# Nanobody variants against a halobacterial IclR family regulator

The nanobody covers a mostly helical surface on its target, an IclR family transcriptional regulator from Halobacteria. The surface combines hydrophobic and polar side chains of the C-terminal helix, charged residues of a second helix, and a neighbouring strand and loop. All structures and changes in binding described here come from computation, not from measurement.

Target sequence: MANRAKNPVKTTTTTFTIVEALKELDSCGVTELANHLQLPKSTVHNYLSTLEQEEYVKKEGNTYSVGIRFLELGAYARDCMQIYDIAKTEVDRLADETRELANLMIEEHGHGVYIHQAKGEQAVQVDSYVGTRVDLHATALGKSILAHLPEDRIDTIVDNHGLPQCTERTVSTREELENELELVRKRGYATDDEERLKGLRCVAAPIQTSDGRVLGAVSASGPVNRMQEEYFENELPNRVLETVNVIELNVTYS

Starting nanobody: EVQLVESGGGLVQPGGSLTLSCAASGFTISTYLMAWYRQAPGKKRELVAFIRPDGNPGYMDSVKGRFTISRDNAKNSVYLQMNSLRAEDTAVYYCAAYDISERKLSWGQGTLVTVSS

This is the structural model for those sequences.
């Protein structure tokens, strides 16, 4: 169960609800936003005008959008993470060498968060980007992380977020998840065999400290037709594991 | 017992070259990720170069183009060729072996490199 505020501040909650809705709608006017949120038009206008004053929302004509000022906060948060600086170069190299999409993920509040994405020459287009939050159980990255969290932390995450299905192949029960995580612990890496998106396969491995704590995970992803047989079962996992091992060399003393 | 013994350190003038050697015993390096670290006085120990079991090397930006790491699995040894040395390369250099299955580094005792006029 996520921590709840003892005395939640409604205006703060409404502010973030409005900002998230602007992102979801990919900009909109006051009327569309008010209808979407089922809030009075005057209320929405007051929040939007305040957000514009604070430079977190941009107005162009009658249309409002998420302001670029949020990027400063996001970049600050990411750049404070030791793992980002250490891992970025190795994730770039993985993408270059495989020619595929490579990602770096961390866990925060029970979500997987992409903090770096590198696109090799033939990388598929995906709708995820730096800052995207995903369910941990539905991705190779997330399963790599979950496998090395304490069991009570895993229980809390599943209790709070559930196991929603992305495809018919997504792990959807606690028993299925436990079996999958045991396999990940034994072999040292996780796979996503069309579990997040049909036609997409991924291999991921956790980044661990010497005492076994997980800091994040690295993946390589591509279409099923390039992710076949020996390549998917041996070559790519070895590549991803080697990438993680180099990152772990740096984490020990950086 | 895993042991790593570095050698080849010493005093060298700026622009000079040195070759460091790391002899391993108690294990076979052929399946290990091997690395060189260095620690300058008052600084944290930092990664310098690494070499994968298949011989594919990597370098930190500060040494790229000047240093070359290599391995000789038959001699159970790893080498660091250091060219175009600078005063800032002065440090104790450590050989390290990364045990992939246990996710642990094993260290040598280090060899001192001093770059000075």
């Amino acid at each position: 169960m996520a921590n709840r505020a003892k005395n939640p501040v409604k205006t703060t909650t409404t502010t973030f609800t409005i900002v998230e809705a602007l992102k979801e709608l990919d900009s909109c006017g006051v009327t569309e936003l008010a209808n979407h949120l089922q809030l009075p038009k005057s209320t929405v206008h007051n929040y939007l005008s305040t957000l514009e004053q604070e430079e977190y929302v941009k107005k162009e004509g009658n249309t409002y959008s998420v302001g670029i000022r949020f990027l400063e906060l996001g970049a600050y948060a990411r750049d404070c993470m030791q793992i980002y600086d250490i891992a970025k170069t190795e994730v770039d190299r993985l993408a270059d060498e495989t020619r595929e999409l490579a990602n770096l993920m961390i866990e925060e509040h029970g979500h997987g968060v992409y903090i770096h994405q590198a696109k090799g020459e033939q990388a598929v287009q995906v709708d995820s980007y730096v800052g995207t939050r995903v369910d941990l159980h539905a991705t190779a990255l997330g399963k790599s992380i979950l496998a090395h969290l304490p069991e009570d932390r895993i229980d809390t995450i599943v209790d709070n977020h559930g196991l929603p299905q992305c495809t018919e192949r997504t792990v959807s029960t606690r028993e299925e998840l436990e079996n999958e995580l045991e396999l990940v612990r034994k072999r040292g890496y996780a796979t996503d065999d069309e579990e997040r998106l049909k036609g997409l396969r991924c291999v991921a491995a956790p980044i661990q400290t010497s005492d076994g704590r997980v800091l994040g995970a690295v993946s390589a992803s591509g279409p099923v037709n390039r992710m076949q047989e020996e390549y998917f079962e041996n070559e790519l996992p070895n590549r991803v594991l080697e990438t993680v091992n180099v990152i772990e060399l740096n984490v020990t003393y950086s | 017992e895993v042991q790593l013994v570095e050698s080849g350190g010493g005093l060298v003038q700026p622009g000079g070259s040195l070759t460091l050697s790391c002899a391993a015993s108690g294990f076979t390096i052929s399946t290990y990720l091997m690395a060189w670290y260095r620690q300058a006085p008052g600084k944290k120990r930092e990664l310098v170069a690494f070499i994968r079991p298949d011989g594919n090397p990597g370098y930190m930006d500060s040494v790229k183009g000047r240093f070359t790491i290599s391995r000789d699995n038959a001699k159970n040894s790893v080498y660091l060729q250091m060219n175009s040395l600078r005063a800032e390369d002065t440090a104790v250099y450590y050989c390290a072996a990364y045990d992939i299955s246990e996710r642990k580094l094993s260290w040598g005792q280090g060899t001192l490199v001093t770059v000075s006029s």

Residues are numbered sequentially along each chain, without an antibody numbering scheme. Each trial makes a replacement in the incumbent, the best design so far, and is compared with it.

Trial 1. What happens when L33H puts a polar ring into the binder's CDR1? Prediction: the stability of the complex is essentially unchanged, and Leu33 stays. The leucine rests against target Asn245, Val246 and Leu249. Histidine exchanges Val246 for target Glu242, while binder Arg52 picks up Val246, so the gains may offset the loss.

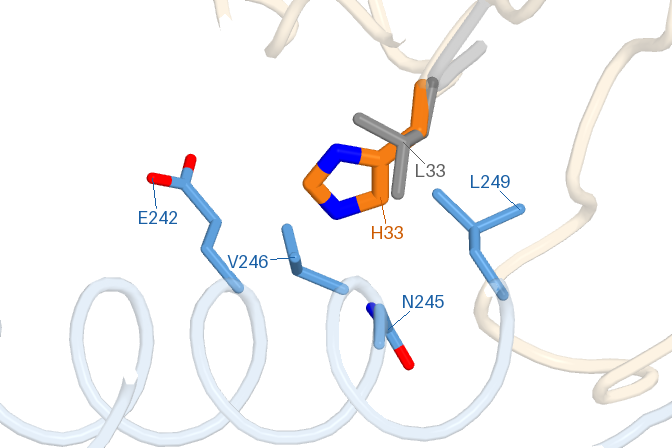
L33H beside target Glu242, Asn245, Val246 and Leu249, with the old side chain gray, the new one orange and target residues blue. The close-ups each come from a single predicted structure, whose polar contacts are dashed; the text follows the consensus of the predictions, so the two can differ.

Trial 2. How does L105W, an enlargement in CDR3, fare? Prediction: it greatly destabilizes the complex. Leu105 lies against target Leu249, Thr252 and Tyr253, whereas the tryptophan variant cannot be placed reliably. The indole may be too bulky for this end of the helix.

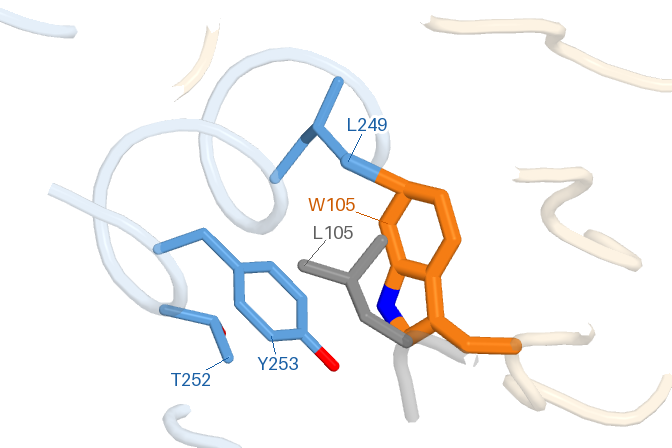
L105W with target Leu249, Thr252 and Tyr253.

Trial 3. What does F50S do in CDR2? Prediction: the complex is destabilized. Phe50 covers target Val246 and Leu249. The variant has no dependable binding geometry, but a small, polar serine would presumably shield these hydrophobic side chains poorly.

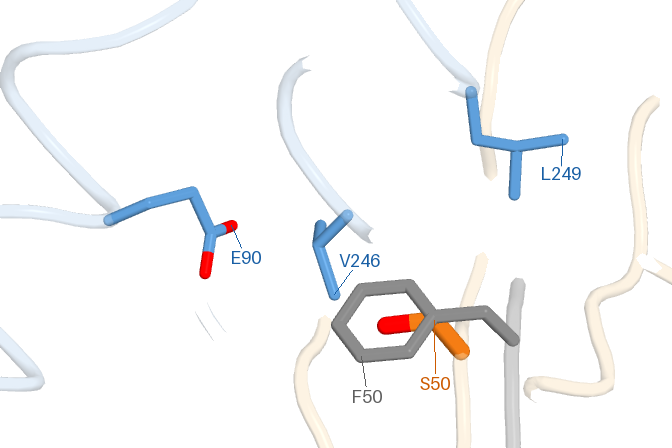
F50S with target Glu90, Val246 and Leu249.

Trial 4. Suppose R103Y trades a CDR3 charge for an aromatic ring: what follows? Prediction: a large destabilization. Arg103 forms a salt bridge with target Glu248 and hydrogen bonds with Gln208 and the backbone of Pro206. The variant's placement is uncertain, but neutral tyrosine cannot supply that charge pairing.

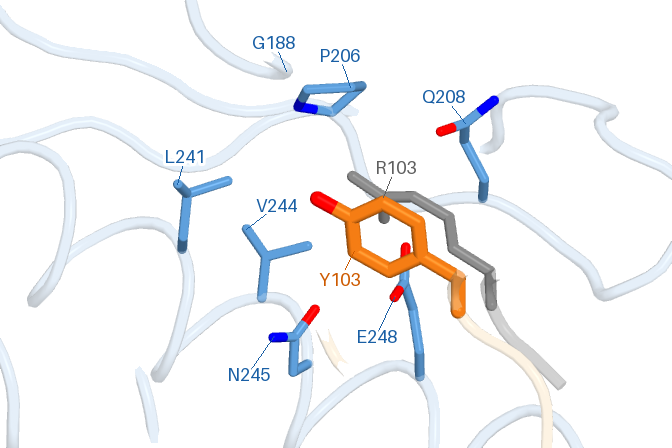
R103Y laid onto the incumbent's pose, with target residues including Pro206, Gln208 and Glu248.

Trial 5. Can an aliphatic side chain serve there, as in R103I? Prediction: this strongly destabilizes the complex. No trustworthy arrangement emerges. Isoleucine has neither a charge for target Glu248 nor a side-chain donor for Gln208, which probably matters.

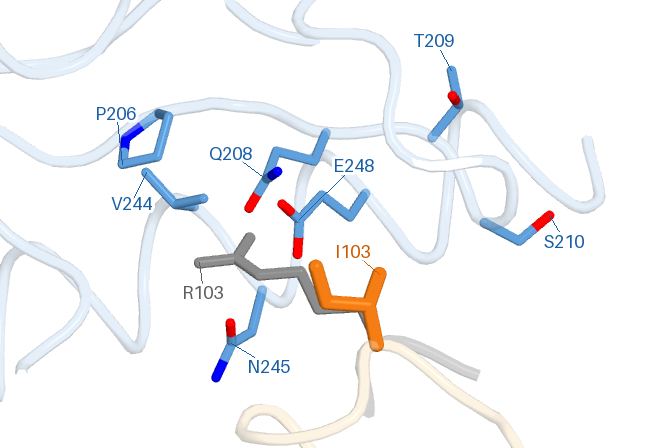
R103I near target Pro206, Gln208 and Glu248.

Trial 6. What of F50L, which keeps the position hydrophobic? Prediction: leucine destabilizes the complex. Its contacts cannot be assigned with confidence, but the result suggests that hydrophobicity alone does not reproduce the fit of a flat ring over target Val246 and Leu249.

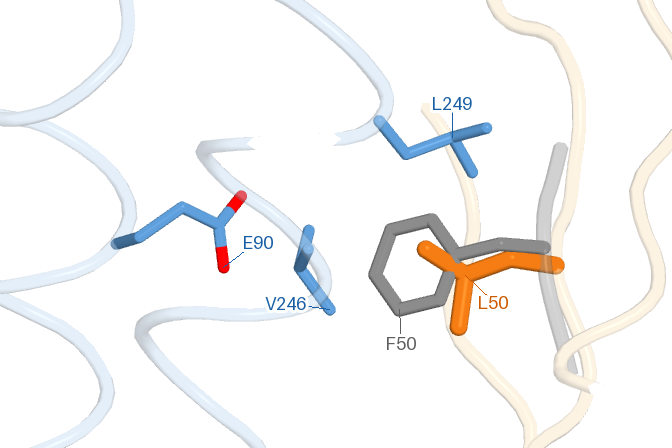
F50L with target Glu90, Val246 and Leu249.

Trial 7. How does the compact valine of R103V compare with arginine? Prediction: the complex becomes far less stable. The model offers no firm placement. Like isoleucine, valine is branched and nonpolar, so losing arginine's bonds to target Gln208 and Glu248 is again a plausible cause.

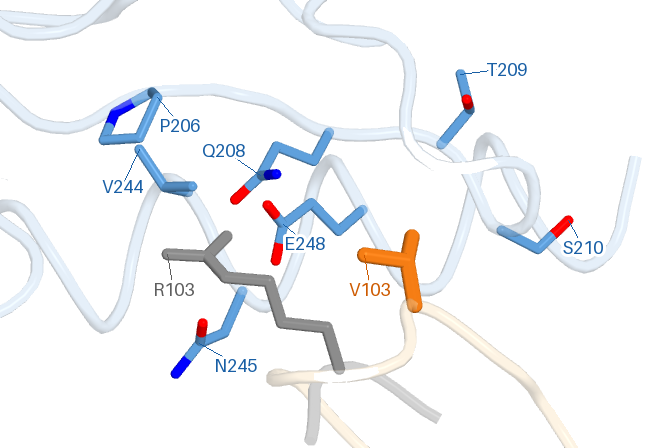
R103V near target Pro206, Gln208 and Glu248.

Trial 8. What comes of I100S, elsewhere in CDR3? Prediction: it stabilizes the complex, and this variant becomes the incumbent. Ile100 sits against target Asn245, which serine only grazes. Removing a hydrophobic group from beside a polar amide may help, although the contacts alone do not explain the gain.

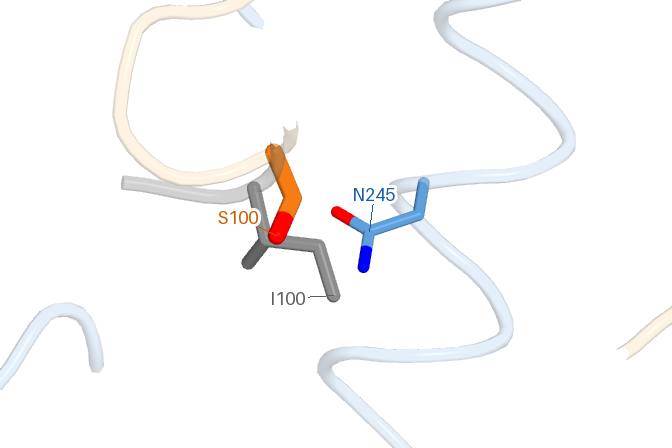
I100S beside target Asn245.

Trial 9. With Ser100 in place, what does F50V do? Prediction: it destabilizes the complex severely. Valine still reaches target Leu249 but loses Val246, probably leaving that hydrophobic patch less covered. Elsewhere, binder Tyr37 gains contact with Leu249 and Arg52 pairs with target Glu97. However, binder Asp54 approaches the like charge of target Glu242, and binder Asn56 loses the hydrogen bond it makes to target Arg93 in the incumbent.

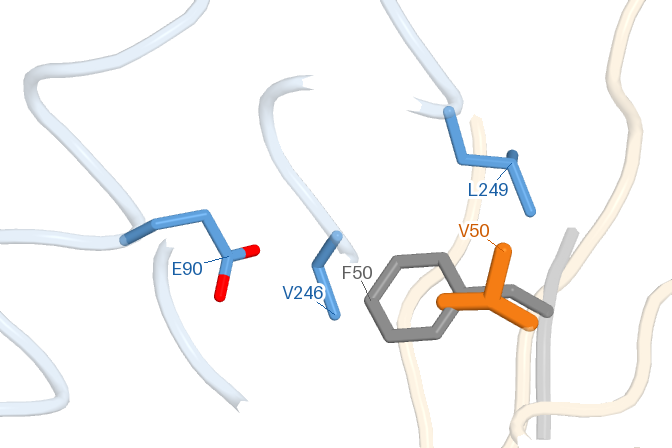
F50V with target Glu90, Val246 and Leu249.

Trial 10. How does L105W behave in the altered CDR3? Prediction: once more, the complex is greatly destabilized. Leu105 now contacts only target Tyr253, yet tryptophan still yields no reliable placement. Excess bulk remains a possible reason.

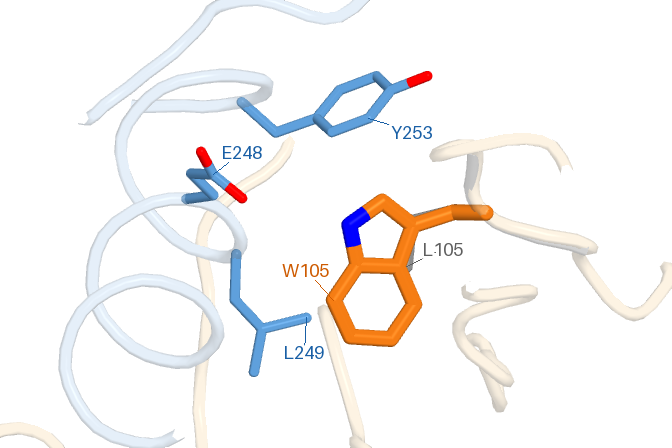
L105W laid onto the incumbent's pose, with target Glu248, Leu249 and Tyr253.

Trial 11. Does the longer, flexible side chain of L33M suit CDR1? Prediction: the replacement destabilizes the complex. Methionine keeps target Val246 and Leu249 but gives up Asn245. Binder Arg52 also loses its salt bridge to target Glu90 and its packing against Arg93, and binder Asn56 loses its hydrogen bond, so part of the cost may arise in CDR2.

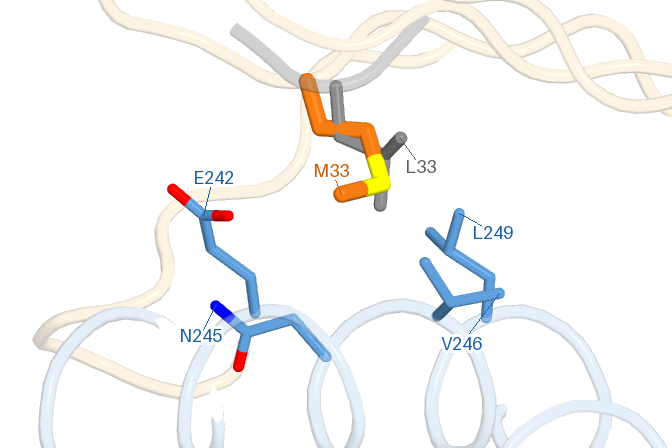
L33M with target Glu242, Asn245, Val246 and Leu249.

Trial 12. What if R52Y removes a positive charge from CDR2? Prediction: a less stable complex. Arg52 pairs with target Glu90, though it also lies near the positive Arg93. Tyrosine instead leans on target Glu242 and Val246 and hydrogen-bonds to the Glu242 backbone. That apparently fails to repay the lost salt bridge, along with the lost contacts of binder Phe50 with Leu249 and binder Asn56 with Arg93.

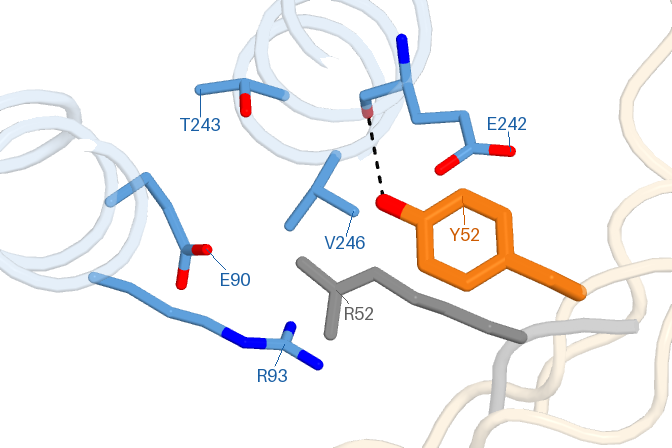
R52Y among target Glu90, Arg93, Glu242 and Val246.

Trial 13. What does shortening the CDR1 leucine by L33V bring? Prediction: it destabilizes the complex. Valine holds target Val246 and Leu249 but misses Asn245. Binder Asp54 gains a salt bridge to target Arg93 while nearing the negative Glu97, and binder Phe50 and Asn56 let go of Leu249 and Arg93, respectively. Methionine also lost Asn245, whereas the tolerated histidine kept it, suggesting that this contact matters.

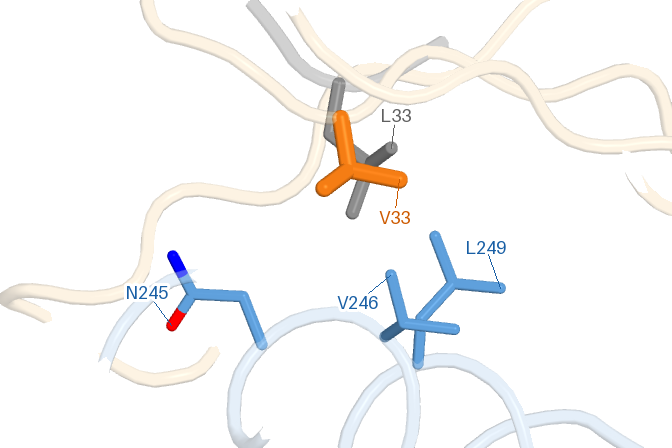
L33V with target Asn245, Val246 and Leu249.

Trial 14. And if R52E reverses the charge in CDR2? Prediction: stability stays about level, and the incumbent keeps Arg52. The binder shifts, and glutamate forms salt bridges with target Arg93 and Arg239. These may balance the lost Glu90 pairing, the nearby negative charge of target Glu242, and the packing that binder Leu47 and Phe50 surrender. This part of the target offers partners for either charge.

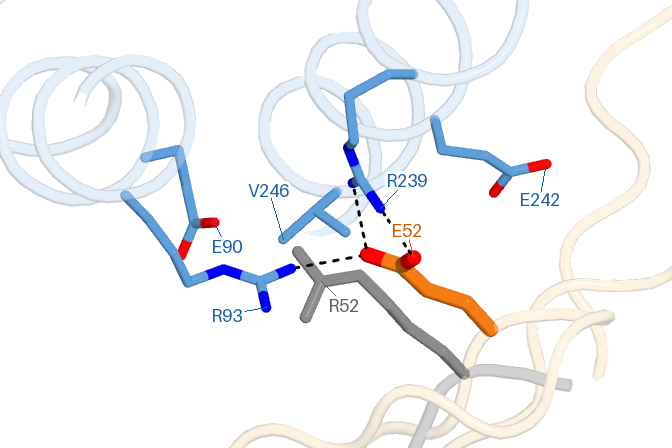
R52E among target Glu90, Arg93, Arg239 and Glu242.

Trial 15. How does R103Y fare alongside Ser100? Prediction: the complex is destabilized. Tyrosine keeps a hydrogen bond to target Gln208 and lies against Thr209, Ser210 and Glu248, but the salt bridge to Glu248 is gone. Although contacts also change elsewhere, broader packing seems a poor substitute for charge, consistent with every replacement tried here.

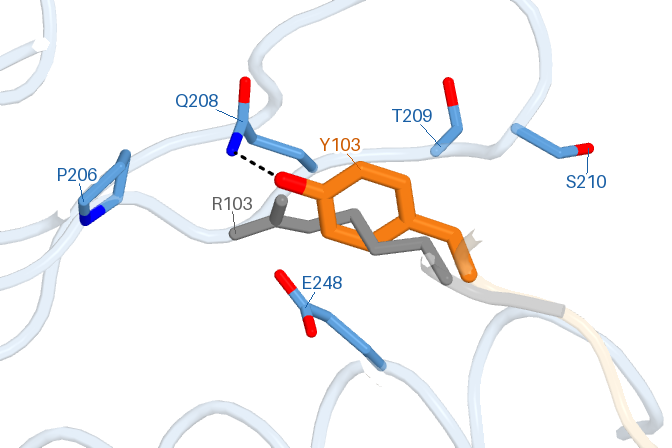
R103Y with target Gln208, Thr209, Ser210 and Glu248.

Trial 16. What is the effect of N56S, a smaller polar residue in CDR2? Prediction: serine stabilizes the complex and joins Ser100 in the new incumbent. Both asparagine and serine hydrogen-bond to target Arg93, so the contacts leave the gain unexplained. Perhaps the shorter side chain gives up less freedom on binding.

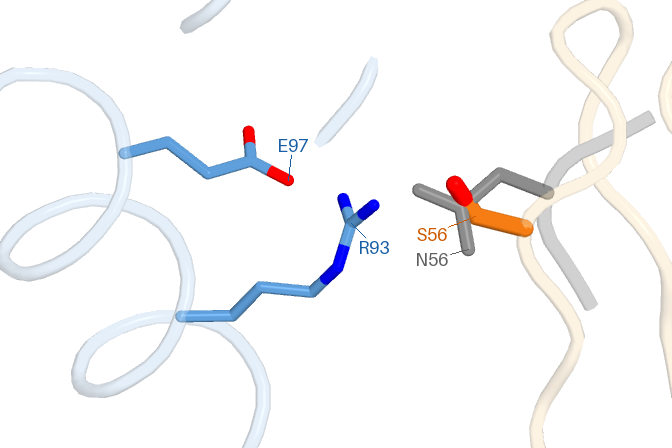
N56S with target Arg93 and Glu97.

Trial 17. What does R52Y do with Ser56 nearby? Prediction: it sharply destabilizes the complex. Tyrosine touches target Arg93, Glu242 and Val246 but cannot form the Glu90 salt bridge. Binder Phe50 loses target Leu249, and binder Ser56 loses its bond to Arg93. As before, the cost appears to spread to neighbouring contacts.

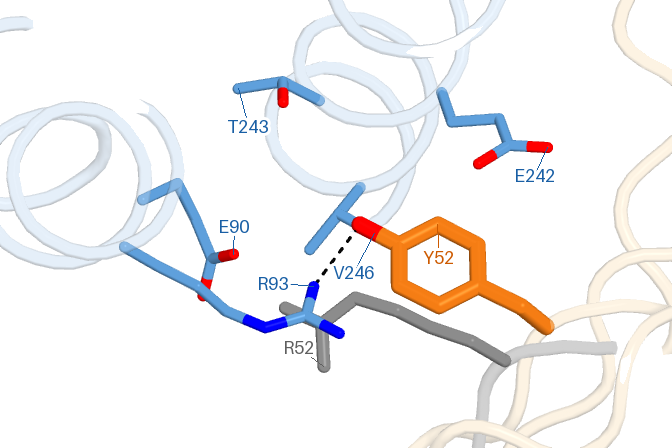
R52Y among target Glu90, Arg93, Glu242 and Val246.

The best design overall carries N56S/I100S and is predicted to form a much more stable complex than the starting nanobody. Confidence in its modelled interface is moderate.

Final nanobody: EVQLVESGGGLVQPGGSLTLSCAASGFTISTYLMAWYRQAPGKKRELVAFIRPDGSPGYMDSVKGRFTISRDNAKNSVYLQMNSLRAEDTAVYYCAAYDSSERKLSWGQGTLVTVSS

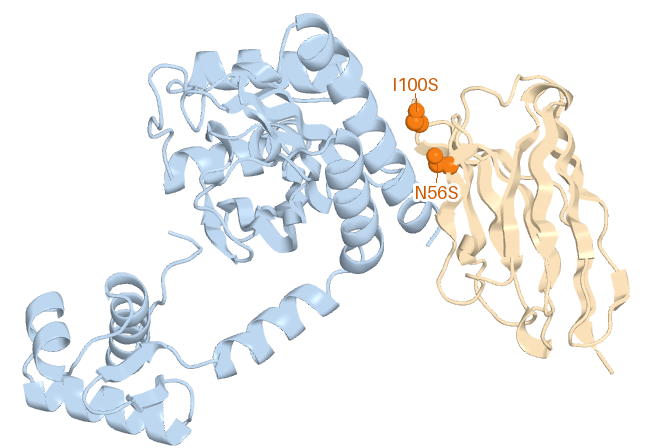
The whole final complex, with the target pale blue, the binder pale orange and the N56S/I100S side chains as orange spheres.

What, then, does this target want from a binder? Over target Val246 and Leu249, the predictions favor hydrophobic cover from Phe50 and from a residue at binder position 33 that also reaches target Asn245: leucine, with histidine about as good. Binder Tyr37, Leu47 and Tyr98 meet the same helix, and Arg45 and Trp107 lie against target Tyr253, though none of these is varied here.

Around that centre, the predictions favor binder Arg103 facing target Gln208 and Glu248, and a charged residue at binder position 52, either arginine for target Glu90 or glutamate for target Arg93 and Arg239. Small, polar serine is preferred at binder positions 56 and 100. The replacements predicted to be worth avoiding are serine, leucine or valine at 50, methionine or valine at 33, tyrosine at 52, uncharged tyrosine, isoleucine or valine at 103, and bulky tryptophan at 105.